# Editing a minibinder against ribonuclease P protein subunit p14

The target was ribonuclease P protein subunit p14, from Laurasiatheria: MPAPATTYERIVYKNPSEHHYMKVCLEFQDHGVGLNVAQFKQLLISALKDLFGEVDAALPLDILTYEEKTLSAILRICSSGLVKLWSSLTLLGSYKGKKCAFRVIQVSPFLLALSGNSRELVLD

The starting design was a 67-residue minibinder: GGDDEEDARRRAKIRRNKRAIREIDARMAAIRAAGDDSDEAEELLELMRQMRRVFVRMIRRLERALQ

Modelled complex:
Amino acid sequence: MPAPATTYERIVYKNPSEHHYMKVCLEFQDHGVGLNVAQFKQLLISALKDLFGEVDAALPLDILTYEEKTLSAILRICSSGLVKLWSSLTLLGSYKGKKCAFRVIQVSPFLLALSGNSRELVLD
Amino acid sequence: GGDDEEDARRRAKIRRNKRAIREIDARMAAIRAAGDDSDEAEELLELMRQMRRVFVRMIRRLERALQ
Repeated sequence: MPAPATTYERIVYKNPSEHHYMKVCLEFQDHGVGLNVAQFKQLLISALKDLFGEVDAALPLDILTYEEKTLSAILRICSSGLVKLWSSLTLLGSYKGKKCAFRVIQVSPFLLALSGNSRELVLD
Repeated sequence: GGDDEEDARRRAKIRRNKRAIREIDARMAAIRAAGDDSDEAEELLELMRQMRRVFVRMIRRLERALQ
């Protein structure tokens, strides 16, 4: 029995995703560079500021999980800010004089589509 | 002087933007080659096109400043 495909697509289009989620990691050329979560967030904000200016650096941006040993995170951004964030991370080349780059591992409008890290969002 | 240092930073940024465009083009080609026609794949392609435009505009600005 064929399901009416248009019904499912219309429901999806009526309620477009308000957020996108990005799984990223930060890689340094040199070994042993560490950032805590506050430093990691300031780097993200700084990258946005450098490319798009102060107003866009104020876009709501959340770090949902952070693993300091791997410098990896799941980020949440409003969907209208996704291109700005992704472009800024792509162009970032240094932190405090040390060469580095972000690797964008996965992007999705659904958190559960990302590899296994939703458990890090325990609020209790 | 100072102008030479600024121009060196601009040239490095141009190289970085060009590399980003090559990576975006390769990723879009891989998505098309996989034959994925899902709404998610189409949205990803559009996001990649938007990012590509950001990088192209930045290159044009930097090239003008090097003049």

The site was largely helical and hydrophobic. From binder helix 2, L44, M48 and M51 gathered around target W86, while L47, Q50 and V54 met target L82, V83 and F52, respectively. Binder F55 lay against target S87, T90 and L91, and R16 and N17 of binder helix 1 also reached L91.

All structures and outcomes here were computed, not measured, with each effect judged at the predicted interface. Each candidate was built from and compared with the reference, the best design up to that point.

## R27W

The predicted binding of the R27W candidate was far weaker than that of the reference. Binder R27, on helix 1, had grazed target W86 and V104, and the tryptophan only brushed V104 and I105. The large ring found no real seat, though such marginal contacts do not explain so large a loss.

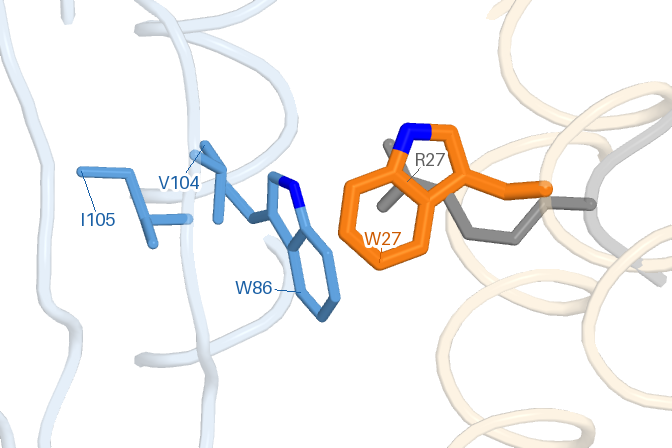
Binder edit R27W near target W86, V104 and I105, with the old side chain gray, the new one orange and target residues blue. Each close-up shows one of several predicted models, with close polar atoms joined by dashes; a bond that most other predictions lack is treated as absent in the text.

## V54S and F55I

Together, V54S and F55I were predicted to impair binding severely. Binder V54 had rested on target F52, and F55 on S87, T90 and L91, but the candidate could not be placed reliably. Losing a hydrophobic side chain and the neighbouring aromatic ring plausibly removed too much packing surface.

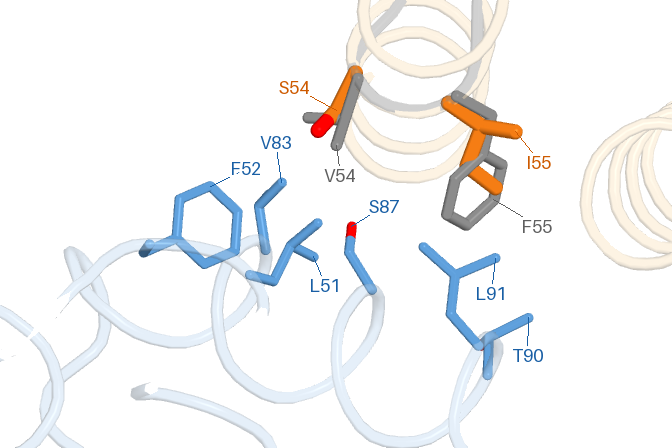
F55I and V54S, overlaid on the reference pose, with target F52, S87, T90 and L91.

## A20S and R27W

With A20S and R27W, the binder was expected to bind much worse. Both positions had been peripheral, A20 skimming target T90 and L91, and R27 skimming W86 and V104. No dependable bound arrangement emerged. Since R27W had been costly alone, the serine need not have been responsible.

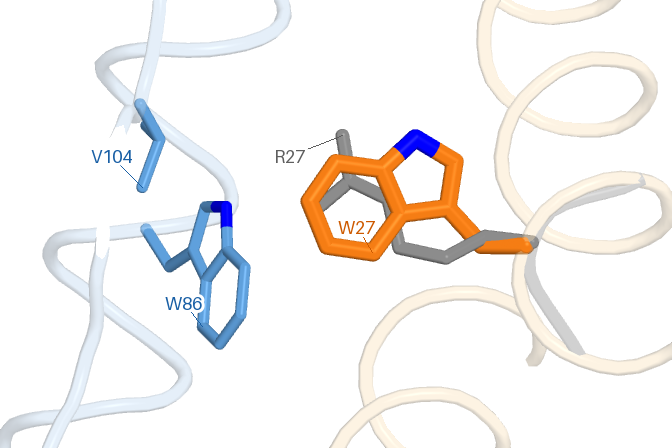
R27W, superimposed on the reference pose, beside target W86 and V104.

## F55L

The F55L candidate engaged the target far less strongly than the reference in the model. Binder F55 had spanned target S87, T90 and L91, and with leucine the binder's placement became uncertain. Hydrophobicity alone seemed insufficient here, perhaps because a flat ring covers this helical surface better than a branched chain.

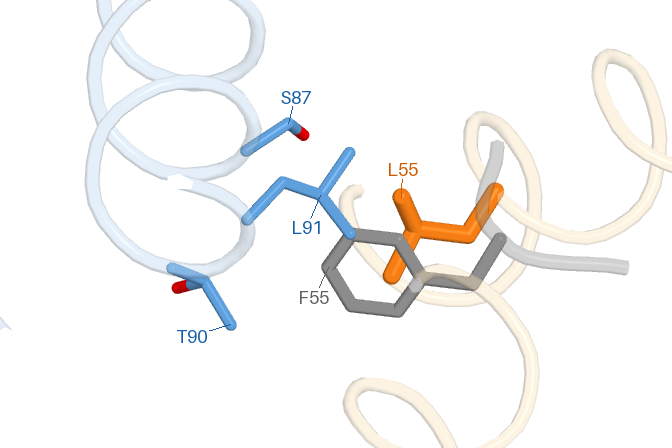
F55L with target S87, T90 and L91.

## M48A, Q50Y, V54I and F55V

Carrying M48A, Q50Y, V54I and F55V, the modelled complex appeared much less stable than the reference. The original residues had touched target W86, V83, F52 and the patch around L91, respectively, and the new ones could not be located with confidence. Shrinking binder residues 48 and 55 may have left gaps, but the four effects could not be separated.

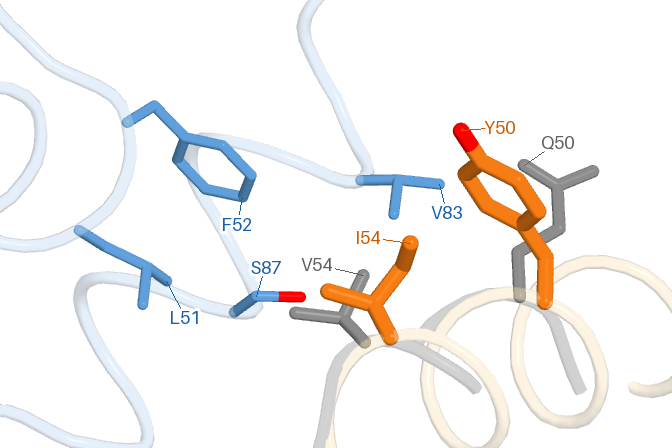
V54I and Q50Y, laid over the reference pose, with target L51, F52, V83 and S87.

## E43F

The complex bearing E43F was predicted to be tighter than the reference. Binder E43, on helix 2, had made no consistent contact, whereas the phenylalanine settled against target H20, on a strand, and L82. Binder L47 also picked up target V83. Replacing a carboxylate that prefers water with a nonpolar ring probably extended the buried surface. This candidate became the reference.

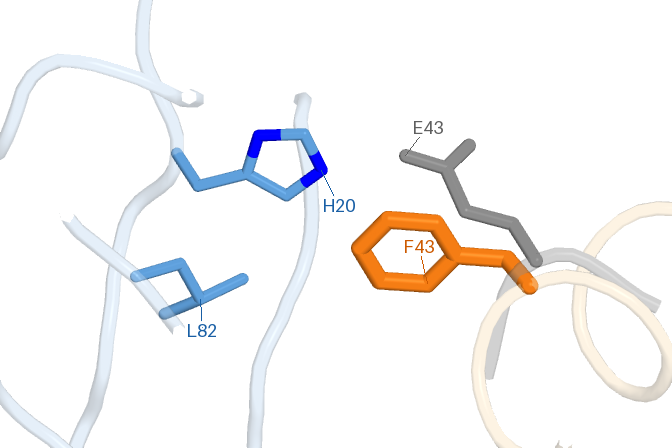
E43F with target H20 and L82.

## A20V, L47A, M51F and F55Y

For the candidate with A20V, L47A, M51F and F55Y, computed binding was far weaker than for the reference. Binder L47 had covered target L82, V83 and W86, M51 had leaned on W86, and F55 and, faintly, A20 had met T90 and L91. No trustworthy pose remained. Hollowing out one position beside target W86 while enlarging another may have spoiled the fit.

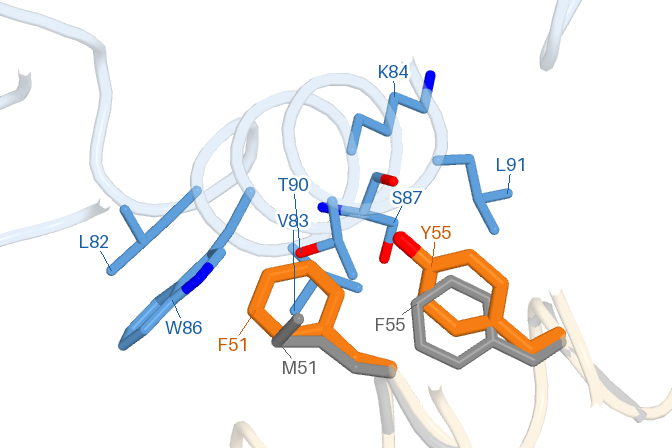
M51F and F55Y, overlaid on the reference pose, with target W86, S87, T90 and L91.

## N17W, L47V, Q50L and V54D

The combination of N17W, L47V, Q50L and V54D probably impaired binding, according to the prediction. Binder W17 kept target L91 and added L51, but V47 lost V83 while retaining L82 and W86. Binder L50 also let go of V83, and D54 left F52 to graze V83.

The binder shifted, bringing its R27 against target W86 and into a hydrogen bond with the V104 backbone, and its D39 against target K14. These gains apparently did not offset thinner packing along helix 2 and a charge introduced beside a hydrophobic patch.

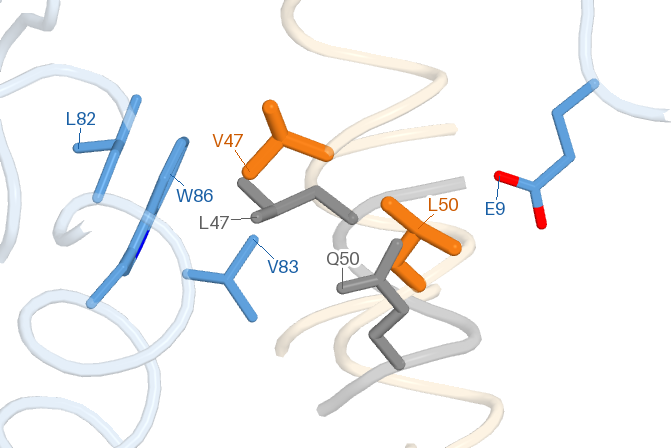
L47V and Q50L with target L82, V83 and W86.

## R27E and F55K

R27E and F55K made the binder much worse in predicted binding. Binder R27 had only skirted target W86, while F55 had lain across S87, T90 and L91, and the candidate had no well-defined placement. Lysine would be costly to bury where the ring had been, although the charge reversal at 27 may have contributed.

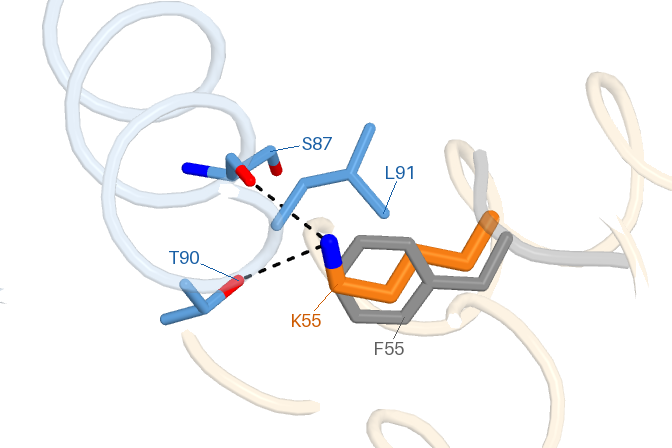
F55K with target S87, T90 and L91.

## F55Y

In the model, the F55Y candidate held the target far less strongly than the reference did. The tyrosine met target S87, T90 and L91 just as the phenylalanine had, so the contacts did not explain the loss. One possibility was a partly buried hydroxyl without a partner. The reference still carried only E43F.

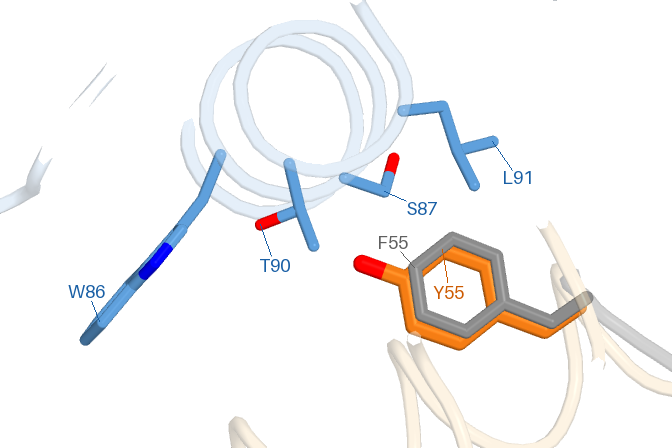
F55Y with target W86, S87, T90 and L91.

## N17Y and F55Y

Carrying N17Y and F55Y, the predicted complex appeared more stable than the reference. Binder Y17 kept target L91 and reached L51. Binder Y55 lay against target S87 and L91, giving up T90 but hydrogen-bonding to the S87 backbone. Elsewhere, binder M51 gained target S87, and binder M58 gained target F52.

Only N17Y distinguished this candidate from the previous one, so it made the difference when Y55 was present. Its ring may have both covered more hydrophobic surface and seated the binder so that the Y55 hydroxyl found a partner. Both edits entered the reference.

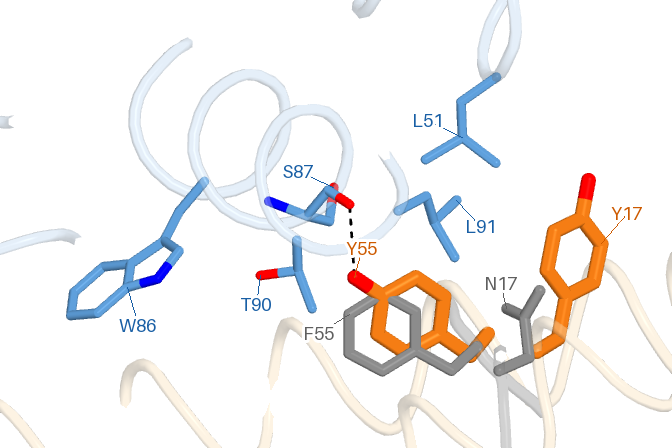
F55Y and N17Y with target L51, S87, T90 and L91.

## R16M, A20H, F43Q and Y55T

The complex bearing R16M, A20H, F43Q and Y55T was computed to be far looser than the reference. Binder R16 and Y55 had hydrogen-bonded to the backbones of target L91 and S87, F43 had covered H20 and L82, and A20 had been marginal. The new contacts were unresolved, but removing two interface rings was a plausible cause.

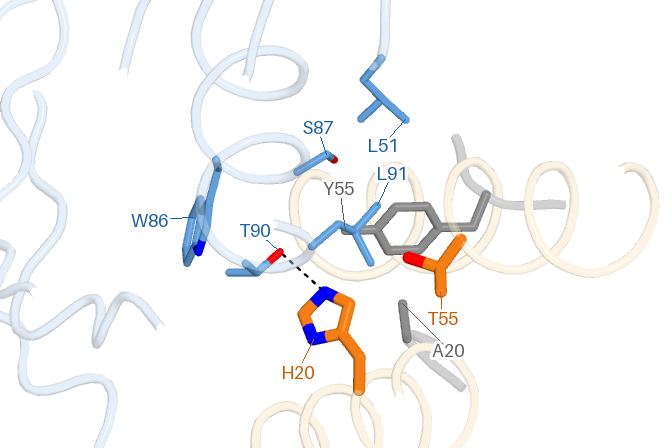
Y55T and A20H with target S87, T90 and L91.

## R16L and Y55N

Predicted binding for the R16L and Y55N candidate fell far below that of the reference. The edits replaced the binder's hydrogen-bond partners for target L91 and S87, and no credible pose resulted. Asparagine can donate a hydrogen bond, but it presumably lacked the reach and packing surface of tyrosine.

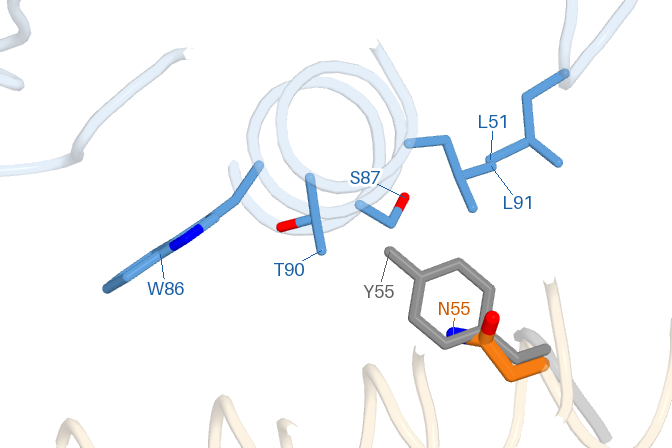
Y55N, superimposed on the reference pose, with target S87, T90 and L91.

## G1S, R16M, L47T and M48F

Taken together, G1S, R16M, L47T and M48F were predicted to improve binding. Binder residue 1, in a loop, had no lasting contact before or after. Binder M16 rested on target L91 in place of arginine's hydrogen bond to its backbone, T47 kept W86 but released L82, and F48 took over methionine's contact with W86.

An aromatic ring against the target's indole was an attractive explanation, as was a flexible nonpolar chain against L91, but no candidate isolated either. All four edits were carried into the reference.

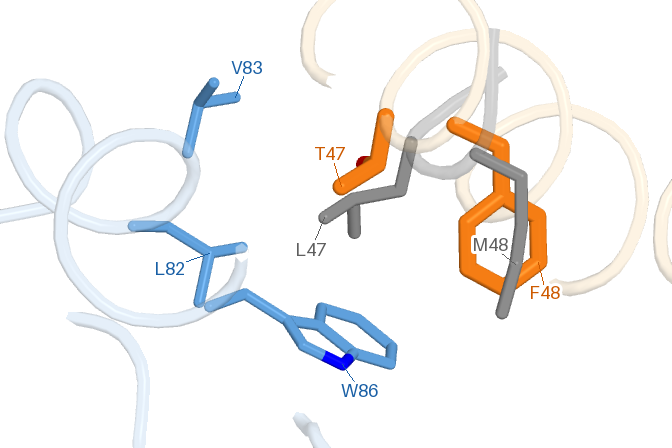
L47T and M48F with target L82, V83 and W86.

## F43Y and Y55H

With F43Y and Y55H, the binder was expected to bind far worse. Binder F43 had by now been touching target H20, L82 and V107, of which tyrosine kept only H20. Binder H55 stayed against target S87 and L91 without the hydrogen bond.

The pose moved, and although binder V54 gained target S87, binder M16, Y17 and M51 lost target L91, L51 and S87, respectively. Keeping both positions aromatic was not enough, suggesting that size and the placement of polar atoms also mattered.

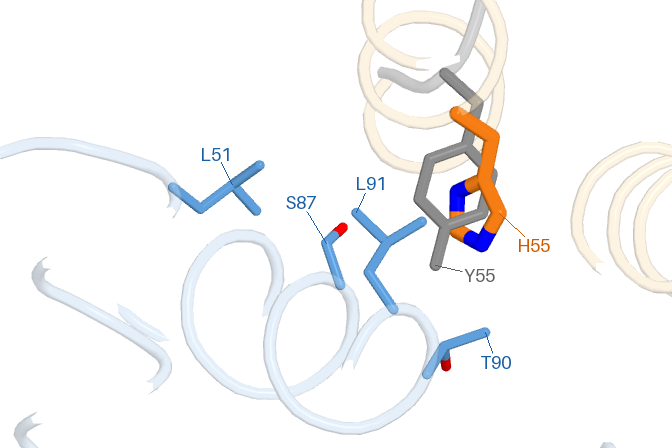
Y55H with target L51, S87, T90 and L91.

## T47F, M51S, Y55N and M58Y

The candidate with T47F, M51S, Y55N and M58Y was modelled as engaging the target much less strongly than the reference. Binder T47 and M51 had met target W86, M51 and Y55 had shared S87, and M58 had covered L51 and F52. No settled pose was found. Small polar residues at 51 and 55 may have emptied the centre of the interface while the new rings crowded its flanks.

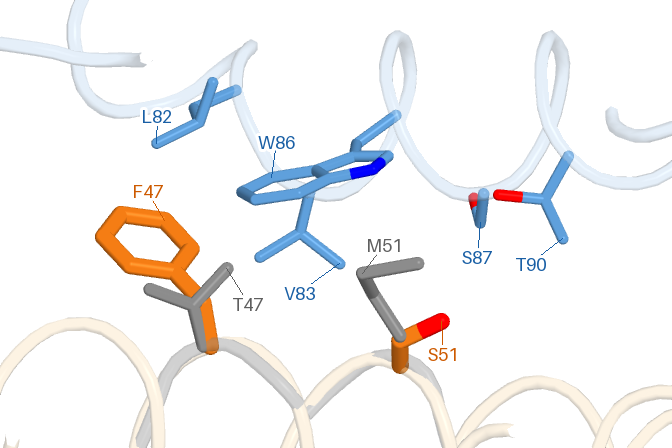
M51S and T47F, laid over the reference pose, with target L82, V83, W86 and S87.

## M16F

Carrying M16F, the computed complex appeared far less stable than the reference. Both side chains lay against target L91, so the contacts offered no explanation. A rigid ring may have fitted this spot less readily than a flexible chain.

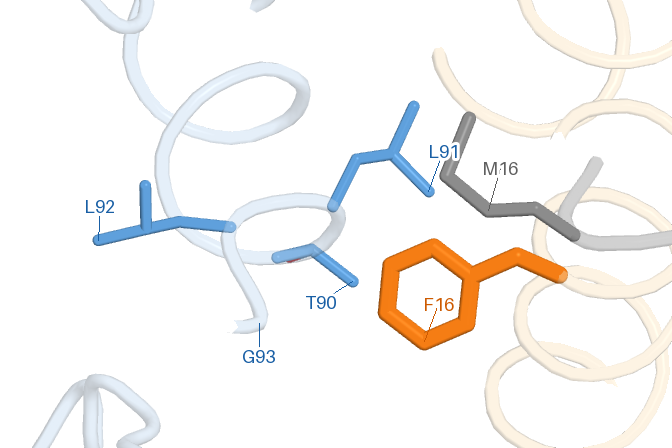
M16F with target T90, L91, L92 and G93.

## E40Q, F43Y, Y55N and M58V

The complex bearing E40Q, F43Y, Y55N and M58V was predicted to be much looser than the reference. Binder E40 had made no regular contact, but F43 had met target H20, L82 and V107, Y55 had met S87 and L91, and M58 had met L51 and F52. The binder could not be positioned reliably, perhaps because three packing sites along helix 2 were disturbed at once.

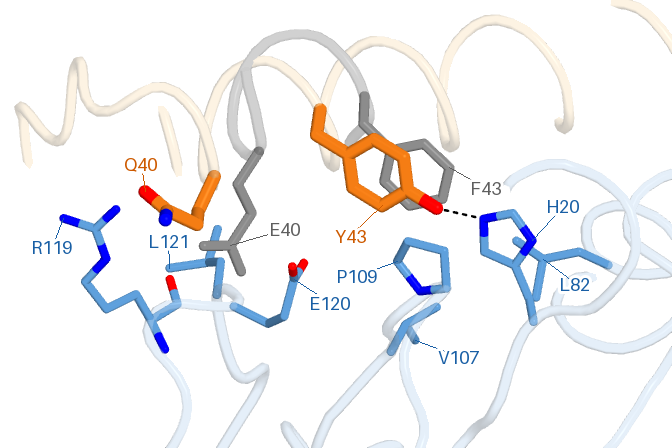
F43Y and E40Q with target H20, L82 and V107.

## The final design and what the target favors

The best design came from the G1S, R16M, L47T and M48F candidate, which also inherited N17Y, E43F and F55Y. Its predicted binding was far better than that of the starting design, and its interface was modelled with confidence.

Its sequence was: SGDDEEDARRRAKIRMYKRAIREIDARMAAIRAAGDDSDEAEFLLETFRQMRRVYVRMIRRLERALQ

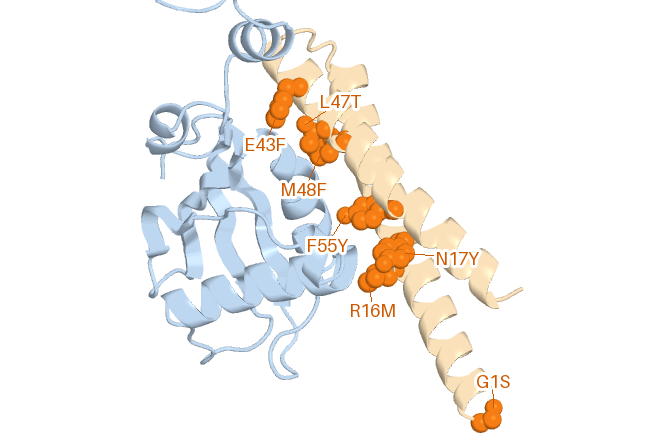
The whole final complex, with the target pale blue, the binder pale orange and side chains that differ from the start as orange spheres.

The predictions favor a broad, mostly nonpolar binder face. Binder L44, T47, F48 and M51 surround target W86, Q50 meets V83, and V54 and M58 cover F52. At binder position 43, phenylalanine is preferred to glutamate and extends that face over target H20, L82 and V107.

Around target S87 and L91, the predictions favor a large aromatic residue at binder position 55: phenylalanine, or a backbone-bonding tyrosine when accompanied by Y17, which spans target L51 and L91. At binder position 16, flexible methionine is favored over phenylalanine.

They argue against leucine at 55, tyrosine there while residue 17 remains asparagine, and tryptophan at 27. Smaller or charged residues at 55, polar ones at 51 or 54, and glutamine or tyrosine at 43 also look best avoided, though these were tried only alongside other edits.